# Reading a nanobody's predicted grip on a Bacillaceae DNA-packaging protein

The target is a DNA-packaging protein from Bacillaceae, and the sequence shown may be one domain of it. The binder is a nanobody, a single antibody domain that meets its target mainly through three loops, CDR1, CDR2 and CDR3. Every structure and every binding effect described here is computed; none has been measured in a laboratory.

Target sequence: MNNEIVSNAMEMVKARIGISTSVRDMYLQEIIRSVVTQLEQEQGLSLKSGNSYHLMFIVDFSVWRYQNVDESGAIPRHLQFRMHNLVITGGGNDVQS

Starting nanobody: EVQLVESGGGLVQAGGSLRLSCAASGSSISSNLMRWYRQAPGKQRELVASIFSDGSTDYVDSVKGRFTISRDNAENTLYLQMNSLKPEDTAVYYCWDLRDLFTGEKYWGQGTQVTVSS

Here is the predicted structure of the unmutated complex.
């Protein structure tokens, strides 16, 4: 279970959006868990709690989804490209690797 | 198959009340973000109220204190209680359900007419 990743992402999402209360915590957690599920179950990525590329994608997607639930159409192309690259590289976009 | 069926609209005099219902079928609505929208003739569809997975709610300023969004999980039904109705509330009211938080998959009802006469 990726509880550490979910907990860390929750804190970062709240900080980025400027949410100081817990009123939407369950809803935010559900968004974050939906991204985790997509990456692991649908894309086959093995998420690692110490991988900043994994964490930052989850955070960035979750911020976007929280702020744009009424958007028609597909996920923004930059998030689609980041997910594709994350899956292909396994989160190792490190240039020294 | 997901279906949303609104009911409870009608003609009412200003100052009156109506309760709209949105009966959902095909899956549970208990943890979904759900909303009411409305569209007046010649205007764009606008958000009226939201209810989140944790039961918390938000409203557009023009309806605060007059409208209440709620959900009955046992009946799988979303409600909008509309009090102190004004002619400017005249519109087709639509139920909206966000089914998948990752993909953004969402469903609309077919709408129910509310007409508020002076």
């Amino acid at each position: 279970m990726n509880n550490e990743i979910v907990s860390n992402a929750m804190e970062m999402v709240k900080a980025r959006i400027g949410i100081s209360t817990s009123v939407r915590d369950m809803y935010l957690q559900e968004i974050i868990r939906s991204v985790v599920t997509q990456l692991e179950q649908e894309q086959g990525l093995s998420l690692k709690s110490g991988n900043s590329y994994h964490l930052m994608f989850i955070v960035d997607f979750s911020v976007w989804r929280y702020q744009n639930v009424d958007e028609s159409g597909a996920i923004p192309r930059h998030l689609q490209f980041r997910m594709h690259n994350l899956v292909i590289t396994g989160g190792g976009n490190d240039v020294q690797s | 198959e997901v279906q949303l069926v609104e009911s409870g609209g009608g003609l009412v005099q200003a100052g009156g009340s109506l309760r709209l219902s949105c009966a959902a079928s095909g899956s549970s609505i208990s943890s979904n973000l759900m909303r009411w929208y409305r569209q007046a003739p010649g205007k764009q569809r606008e958000l009226v109220a939201s209810i989140f997975s944790d039961g918390s709610t938000d409203y557009v300023d023009s309806v605060k204190g007059r409208f209440t969004i709620s959900r009955d999980n046992a009946e799988n039904t979303l409600y909008l209680q509309m009090n102190s109705l004004k002619p400017e509330d005249t519109a087709v009211y639509y139920c909206w359900d966000l089914r998948d938080l990752f993909t953004g998959e969402k469903y609309w009802g077919q709408g129910t007419q509310v007409t508020v006469s002076s």

Residue numbers run sequentially along each chain and do not follow an antibody numbering scheme.

## The site and the starting contacts

On the target, the modelled site has two characters. One part is mostly nonpolar: V35, F61, I75 and M83, with the polar S34 and Q38 beside them. The other carries charge: R24 and E30, with Y27 and M26 close by. R65 and V69 also take part.

The nanobody's CDR3 covers the nonpolar part. Its F102 lies against S34, V35, Q38, F61, I75 and M83, while L101 sits on Y27, E30 and I31. The backbones of both residues hydrogen-bond to R65. L98 rests on V69. CDR2 handles the charged part: F52 lies over R24 and Y27, S53 hydrogen-bonds to E30, S56 hydrogen-bonds to R24, and D58 forms a salt bridge with R24. D54 touches M26, and L33 in CDR1 touches Y27.

Each candidate below is built on the baseline, meaning the best design so far.

## F52->E/W96->N

This candidate puts glutamate at F52 in CDR2 and asparagine at W96 in CDR3. It is predicted to bind far worse than the baseline, which stays as it is. In the baseline, F52 covers the target's R24 and Y27, while W96 only grazes V69 and D70. The variant's placement on the target is too uncertain for its new contacts to be read. One likely factor is that glutamate, though opposite in charge to R24, lacks the broad aromatic surface that F52 offers Y27.

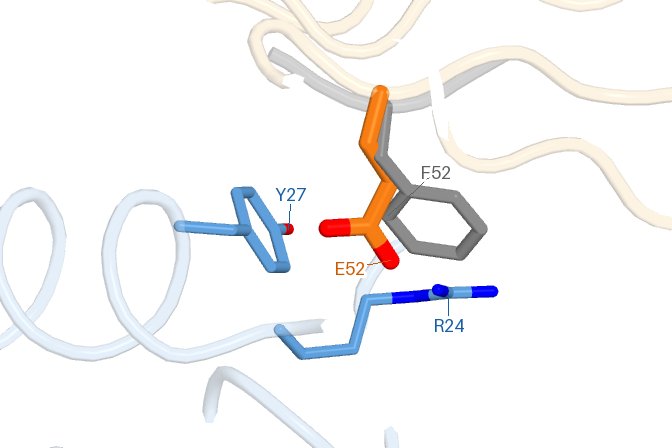
F52->E near target residues R24 and Y27, with the old side chain gray, the new one orange and the target blue, laid onto the earlier design's pose. Only one of the repeated predictions is pictured each time, with dashes for its possible hydrogen bonds; a bond that most other predictions lack is treated as absent in the text.

## N32->F/S53->D/D58->E

Here N32 in CDR1 becomes phenylalanine, while in CDR2 S53 becomes aspartate and D58 becomes glutamate. The candidate is predicted to bind better, and all three replacements carry forward into the new baseline. N32 had no steady partner; F32 now rests against the target's E30. E58 keeps the salt bridge to R24 that D58 made. D53, however, gives up a hydrogen bond to E30 and places a second negative charge near it. The new contact at F32 probably helps, but the three changes came together and their shares cannot be separated.

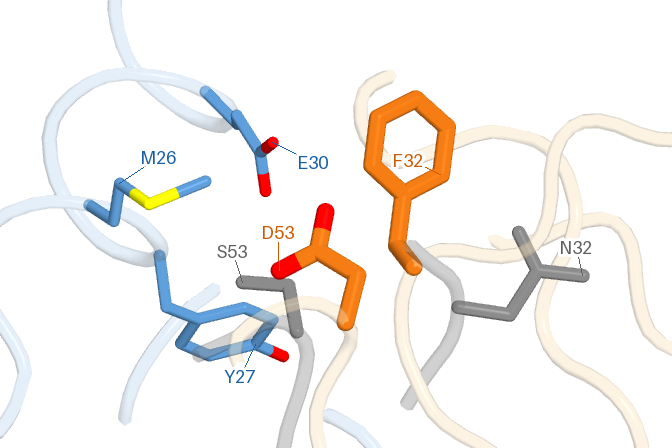
N32->F and S53->D beside target residues M26, Y27 and E30.

## F32->K/G104->Y/K106->N

Lysine replaces F32 in CDR1, and in CDR3 tyrosine replaces G104 and asparagine replaces K106. The result is predicted to bind far worse, so the baseline is kept. F32 had been lying against E30, G104 lightly touching R65, and the K106 side chain hydrogen-bonding to the backbone of E71. None of these can be traced in the variant, whose position is not predicted reliably. Lysine could in principle attract E30, so charge at position 32 does not explain the loss; a bulky side chain where glycine had none may be part of it.

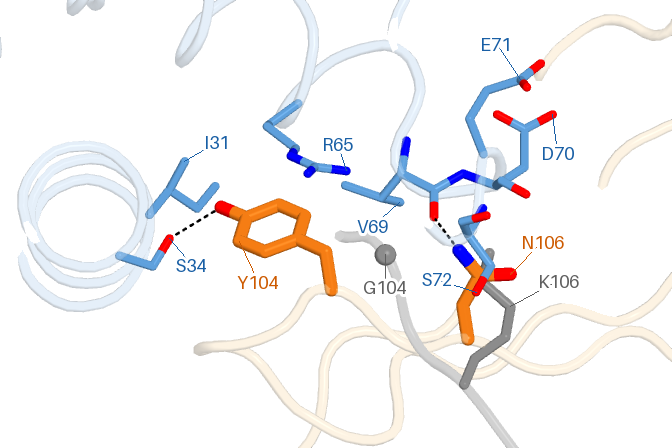
G104->Y and K106->N near target residues R65, V69, D70 and E71.

## F32->W/L101->R/G104->H

Tryptophan takes the place of F32, arginine that of L101 and histidine that of G104. Predicted to bind far worse, this candidate is set aside. In the baseline, L101 sits on the target's Y27, E30 and I31, and its backbone hydrogen-bonds to R65, which G104 also brushes. The model settles on no dependable arrangement for the variant. Arginine's charge is probably a poor match for the nonpolar I31, although E30 could attract it. The tryptophan cannot be judged on its own here.

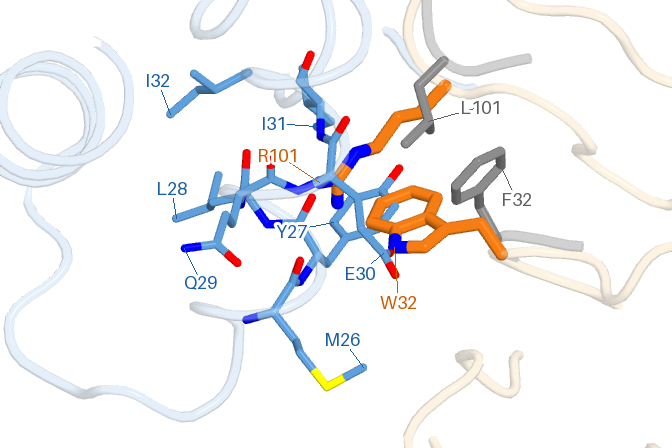
L101->R and F32->W near target residues Y27, E30 and I31, laid onto the earlier design's pose.

## W96->L/F102->V

Both replacements fall in CDR3: leucine for W96 and valine for F102. The pair is predicted to bind far worse, and the baseline does not move. W96 makes only slight contact with V69 and D70, whereas F102 reaches six target residues: S34, V35, Q38, F61, I75 and M83. Its backbone also hydrogen-bonds to R65. With no trustworthy pose for the variant, the cause stays open, but valine is nonpolar like phenylalanine and much smaller, so it probably fills less of this region.

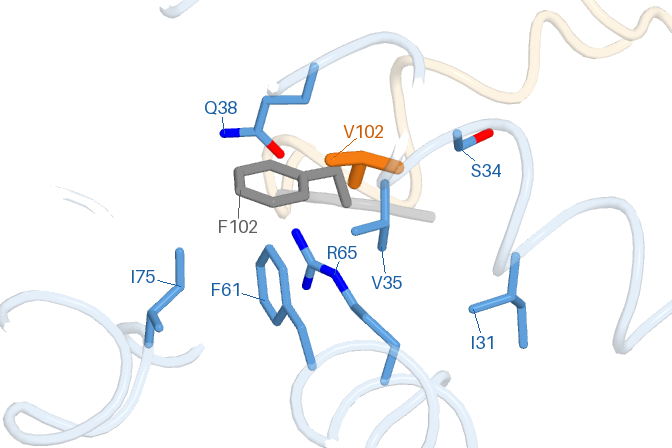
F102->V near target residues V35, Q38, F61 and I75.

## L101->Y/F102->S

Tyrosine replaces L101 and serine replaces F102, two neighbors at the center of the CDR3 contact. This candidate is predicted to bind far worse, leaving the baseline in place. L101 had covered Y27, E30 and I31, and F102 the nonpolar group around V35 and F61. Where the altered loop would sit is unclear from the prediction. Serine is small and polar, so it likely offers those nonpolar residues little, but the effect of tyrosine at 101 cannot be separated from it.

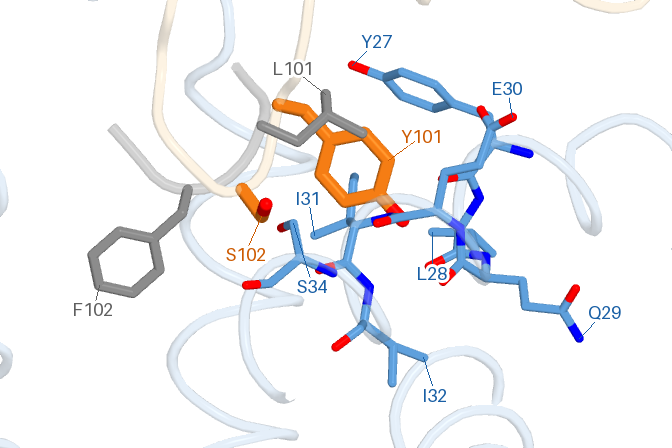
L101->Y and F102->S near target residues Y27, E30, I31 and S34, laid onto the earlier design's pose.

## D53->Y/T103->D

In CDR2, D53 becomes tyrosine; in CDR3, T103 becomes aspartate. The candidate is predicted to bind far worse, and neither replacement is kept. D53 sat near E30 with the same negative charge, so its removal might have looked harmless. T103 contributes through its backbone, which hydrogen-bonds to R65. The variant cannot be placed with confidence, and the earlier contacts do not say which change matters more. The larger tyrosine may simply crowd the space near E30.

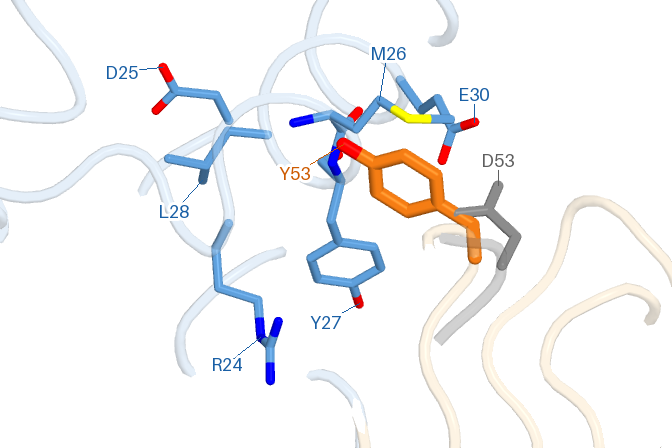
D53->Y near target residues M26, Y27 and E30, laid onto the earlier design's pose.

## L33->F/R35->F/F102->M

Phenylalanine replaces both L33 and R35 in CDR1, and methionine replaces F102 in CDR3. Together they are predicted to bind far worse, so the baseline holds. In this baseline L33 rests on V69, R35 only skims V69 and D70, and F102 fills the nonpolar area. No reliable pose emerges for the variant. Methionine is nonpolar and fairly large, but it is not aromatic; that difference may count beside F61, though the two CDR1 changes could equally be responsible.

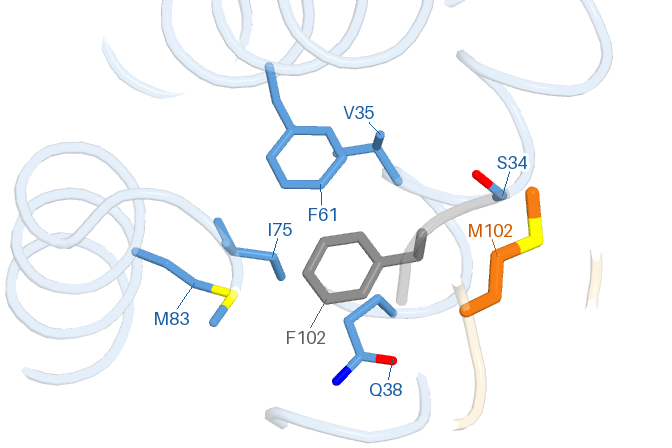
F102->M near target residues V35, Q38, F61, I75 and M83, laid onto the earlier design's pose.

## S56->I/G104->R

Isoleucine replaces S56 in CDR2, and arginine replaces G104 in CDR3. This candidate is predicted to bind far worse than the baseline, which remains. S56 hydrogen-bonds to the target's R24, and G104 makes slight contact with R65. The new contacts are not resolved. A plausible reason is that isoleucine's side chain cannot hydrogen-bond to R24, while arginine at 104 brings a positive charge near the positive R65. Either change could contribute.

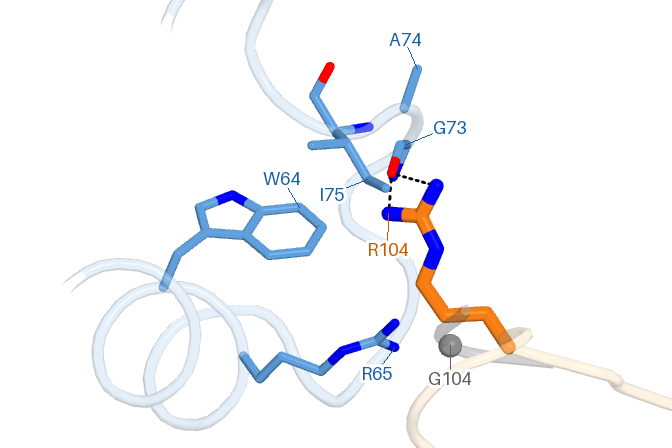
G104->R near target residues W64, R65 and I75.

## F52->M/L101->W

Methionine takes over from F52 and tryptophan from L101. The pair is predicted to bind far worse and is not carried forward. F52 lies across R24 and Y27; L101 touches Y27, E30 and I31. Both new side chains are large and largely nonpolar, so a loss of nonpolar character is not an obvious explanation. The variant's pose is not dependable either. Tryptophan may be too bulky for the space leucine occupies, but that remains a guess.

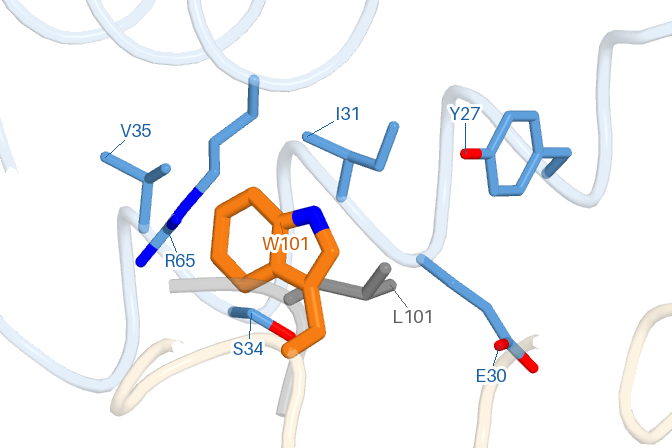
L101->W near target residues Y27, E30, I31 and R65.

## F32->D/F52->D/F102->Y

Aspartate replaces F32 and F52, and tyrosine replaces F102. The candidate is predicted to bind far worse, so all three phenylalanines stay in the baseline. They had rested on E30, on R24 with Y27, and on the nonpolar group around F61, respectively. The prediction gives no firm location for their replacements. D32 would bring negative charge toward the negative E30, which probably does not help, but three aromatic positions changed at once and the loss cannot be divided among them.

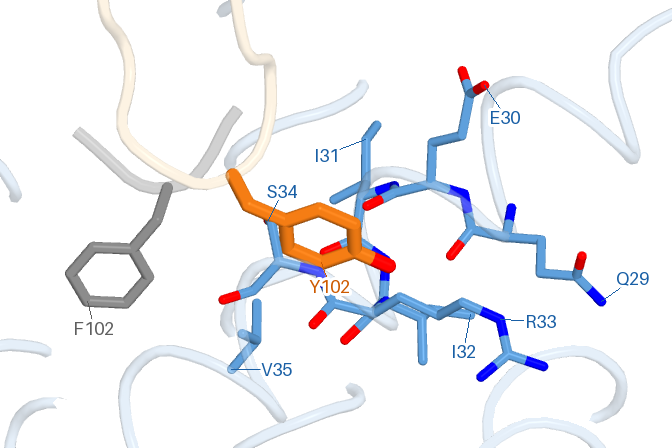
F102->Y near target residues I31, S34 and V35, laid onto the earlier design's pose.

## F32->T/G104->R

Threonine stands in for F32, and arginine for G104. This candidate is predicted to bind far worse, and the baseline is unchanged. F32 touches E30, and G104 comes close to R65 without much contact. The variant's arrangement is again uncertain. Threonine is smaller than phenylalanine and probably covers E30 less well; the arginine may be unwelcome beside R65, so the result does not isolate either position.

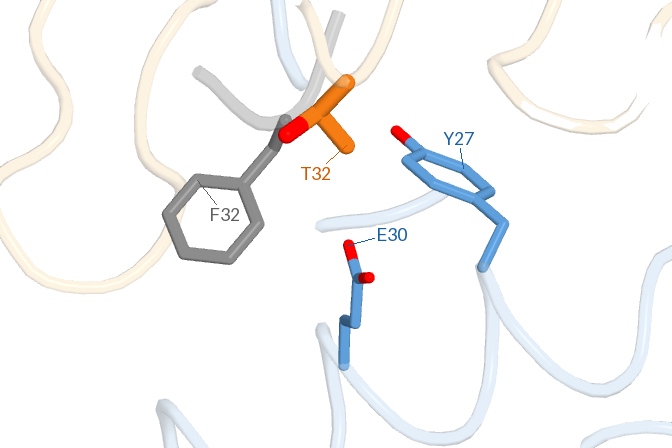
F32->T near target residues Y27 and E30.

## F52->Q/L98->V/K106->W

Glutamine replaces F52, valine replaces L98 and tryptophan replaces K106. Predicted to bind far worse, the trio is dropped. F52 covers R24 and Y27, L98 rests on V69, and the K106 side chain hydrogen-bonds to the backbone of E71. Their replacements have no clearly predicted contacts. Glutamine is polar and not aromatic, so it likely covers Y27 less well. The change from leucine to valine is milder, but it is not tested alone.

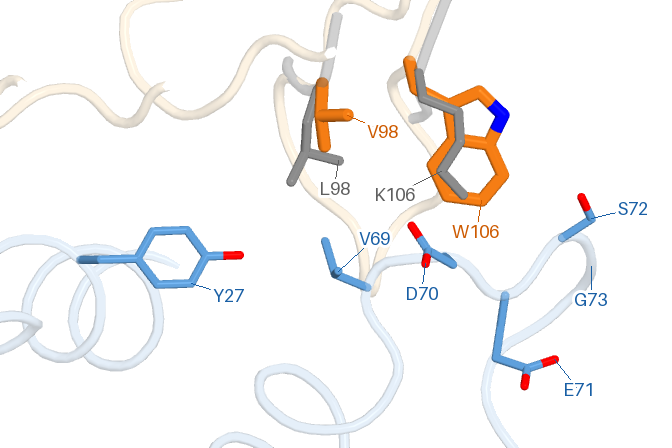
L98->V and K106->W near target residues V69, D70 and E71, laid onto the earlier design's pose.

## F52->D/D53->S/F102->Y

In CDR2, F52 becomes aspartate and D53 returns to serine; in CDR3, F102 becomes tyrosine. The candidate is predicted to bind far worse, so the baseline still has F52, D53 and F102. Serine at 53 would remove the negative charge beside E30, but any benefit is not enough here. The pose is too unsure to show what replaced the old contacts. Tyrosine keeps the aromatic ring of F102 but adds a polar hydroxyl, which may be poorly suited to this mainly nonpolar area.

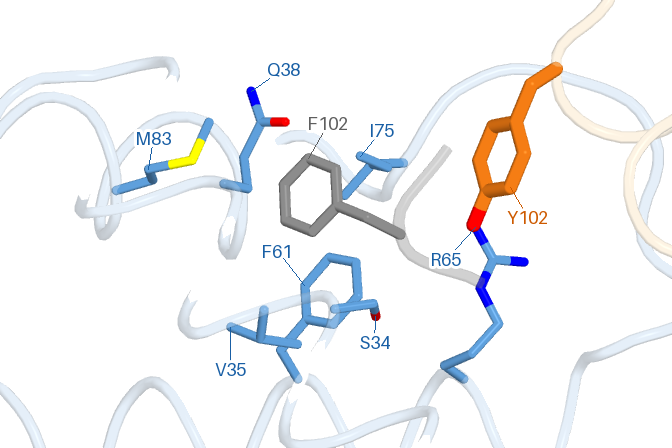
F102->Y near target residues V35, Q38, F61, I75 and M83, laid onto the earlier design's pose.

## D53->S/R99->T

Serine replaces D53 in CDR2, and threonine replaces R99 in CDR3. This candidate is predicted to bind better, and both replacements enter the new baseline. S53 hydrogen-bonds to E30, where D53 had placed a matching negative charge. That relief is a likely contributor. Neither R99 nor T99 has a steady contact with the target, so the contacts do not show what, if anything, the second change adds.

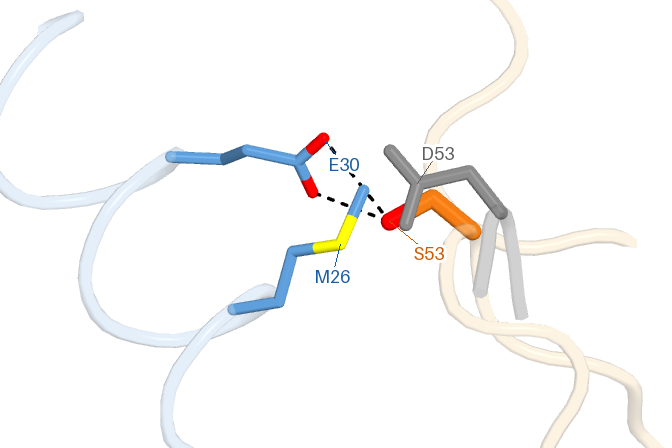
D53->S near target residues M26 and E30.

## F52->D/F102->Y

With S53 and T99 now in the baseline, aspartate replaces F52 and tyrosine replaces F102. The pair is predicted to bind far worse, and the baseline stands. F52 still lies over R24 and Y27, while F102 now contacts V35, Q38, F61, I75 and M83. The model does not place the variant securely. Losing the aromatic surface at 52 and adding a hydroxyl at 102 are both plausible causes, and this pair cannot rank them.

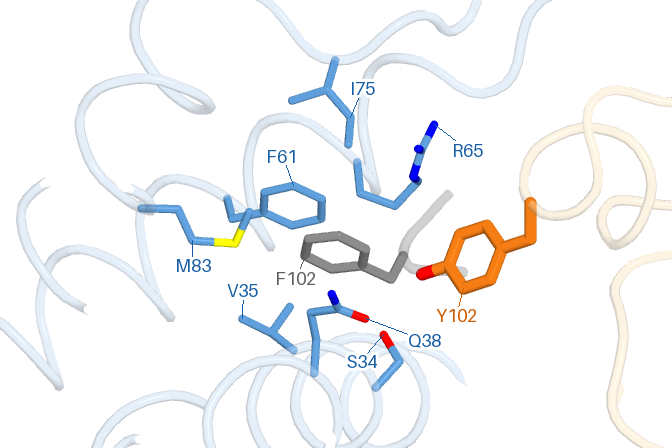
F102->Y near target residues V35, Q38, F61, I75 and M83, laid onto the earlier design's pose.

## F52->D/K106->Q

Aspartate replaces F52, and glutamine replaces K106. The candidate is predicted to bind far worse, so the baseline is retained. This time the new contacts can be compared. D52 no longer covers R24 and only brushes Y27, and the hydrogen bond from S56 to R24 disappears. Q106 keeps the same slight contact with V69, D70 and E71 that K106 has. The visible losses therefore lie in CDR2, probably because aspartate is smaller than phenylalanine and not aromatic, although K106->Q is not excluded as a contributor.

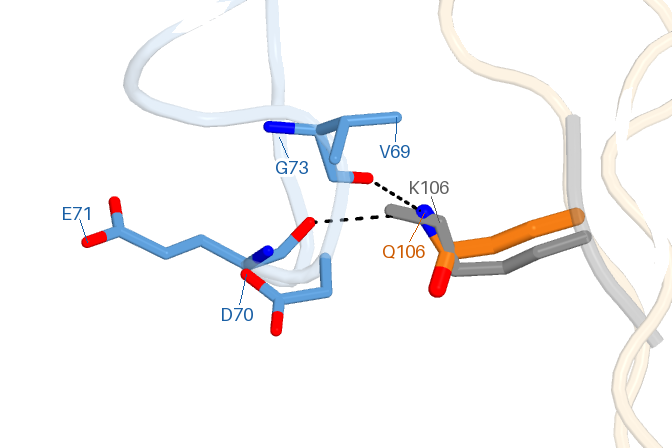
K106->Q near target residues V69, D70 and E71.

## F32->D/F52->D/F102->Y on the newer baseline

The same three replacements seen earlier are now made with S53 and T99 present. They are predicted to bind far worse here too, and the baseline is kept. F32 rests on E30, F52 on R24 and Y27, and F102 on the nonpolar group. Once more, the variant's contacts cannot be read reliably. Changing the background does not rescue the combination, perhaps because aromatic surface is still lost at 32 and 52.

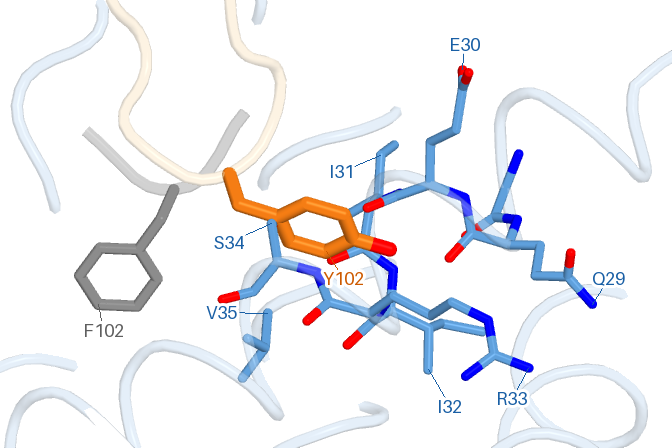
F102->Y near target residues E30, I31, S34 and V35, laid onto the earlier design's pose.

## S56->V/W96->Y

Valine replaces S56 in CDR2, and tyrosine replaces W96 in CDR3. This candidate is predicted to bind far worse, and the baseline remains. V56 rests against R24 instead of hydrogen-bonding to it. Nearby, F52 loses its contact with R24, and E58 loses its salt bridge there. D54 gains a salt bridge with R24 but leaves M26, and F102 adds contact with S34. Y96 makes only light contact, now with V69 and E71. The gains do not appear to offset the losses around R24, perhaps because valine's side chain cannot hydrogen-bond.

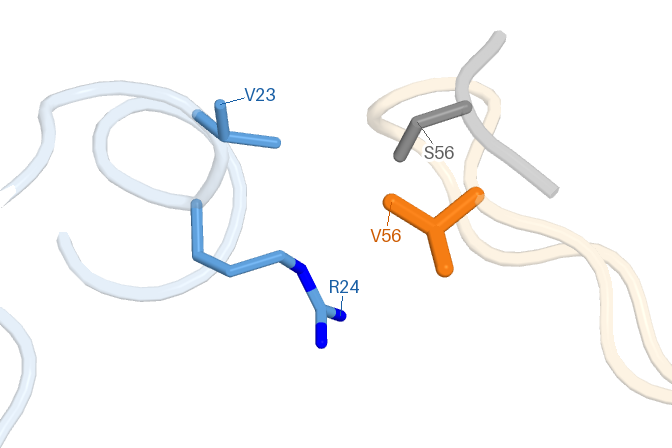
S56->V near target residues V23 and R24.

## The overall best design

The best design is the baseline formed by D53->S/R99->T. It differs from the starting nanobody by N32->F, D58->E and R99->T; position 53 has returned to serine. It is predicted to bind far better than the start, with a confidently modelled interface.

Final nanobody: EVQLVESGGGLVQAGGSLRLSCAASGSSISSFLMRWYRQAPGKQRELVASIFSDGSTEYVDSVKGRFTISRDNAENTLYLQMNSLKPEDTAVYYCWDLTDLFTGEKYWGQGTQVTVSS

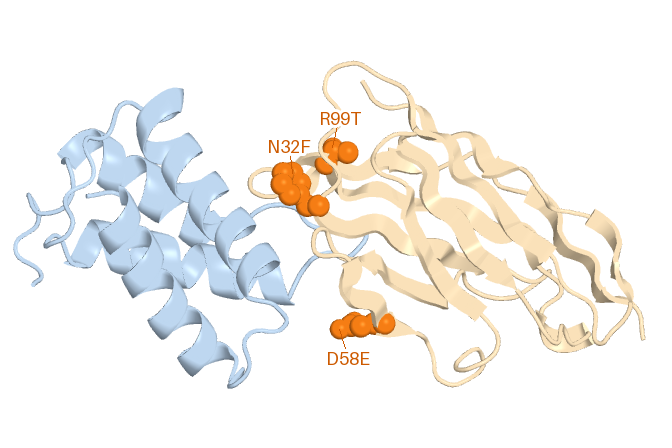
The whole final complex, with the target pale blue, the nanobody pale orange and the side chains that differ from the start shown as orange spheres.

## What this target wants from a binder

The predictions favor a large, nonpolar aromatic side chain at 102, facing V35, Q38, F61, I75 and M83. Valine, serine, methionine and tyrosine all appear in candidates that fare far worse, though always with other changes. Leucine is favored at 101, over Y27, E30 and I31; arginine, tyrosine and tryptophan fare poorly in combinations there.

Around R24, the predictions favor F52 for its aromatic cover, S56 for a hydrogen bond, and an acidic residue at 58 for a salt bridge. Glutamate, methionine, aspartate and glutamine at 52 all accompany large losses, as do isoleucine and valine at 56. Beside E30, phenylalanine at 32 and serine at 53 are favored. Aspartate at 53 is tolerated in an improved design, but it sets two negative charges near each other.

At the edges the evidence is thinner. Keeping glycine at 104, near R65, is the safer choice, since tyrosine, histidine and arginine all occur in losing combinations. L98 and L33 suit V69. T99 belongs to the best design without a contact that explains it. Above all, the predictions advise against giving up aromatic surface at 52 and 102 or hydrogen bonding at 56, while leaving open how much each position contributes alone.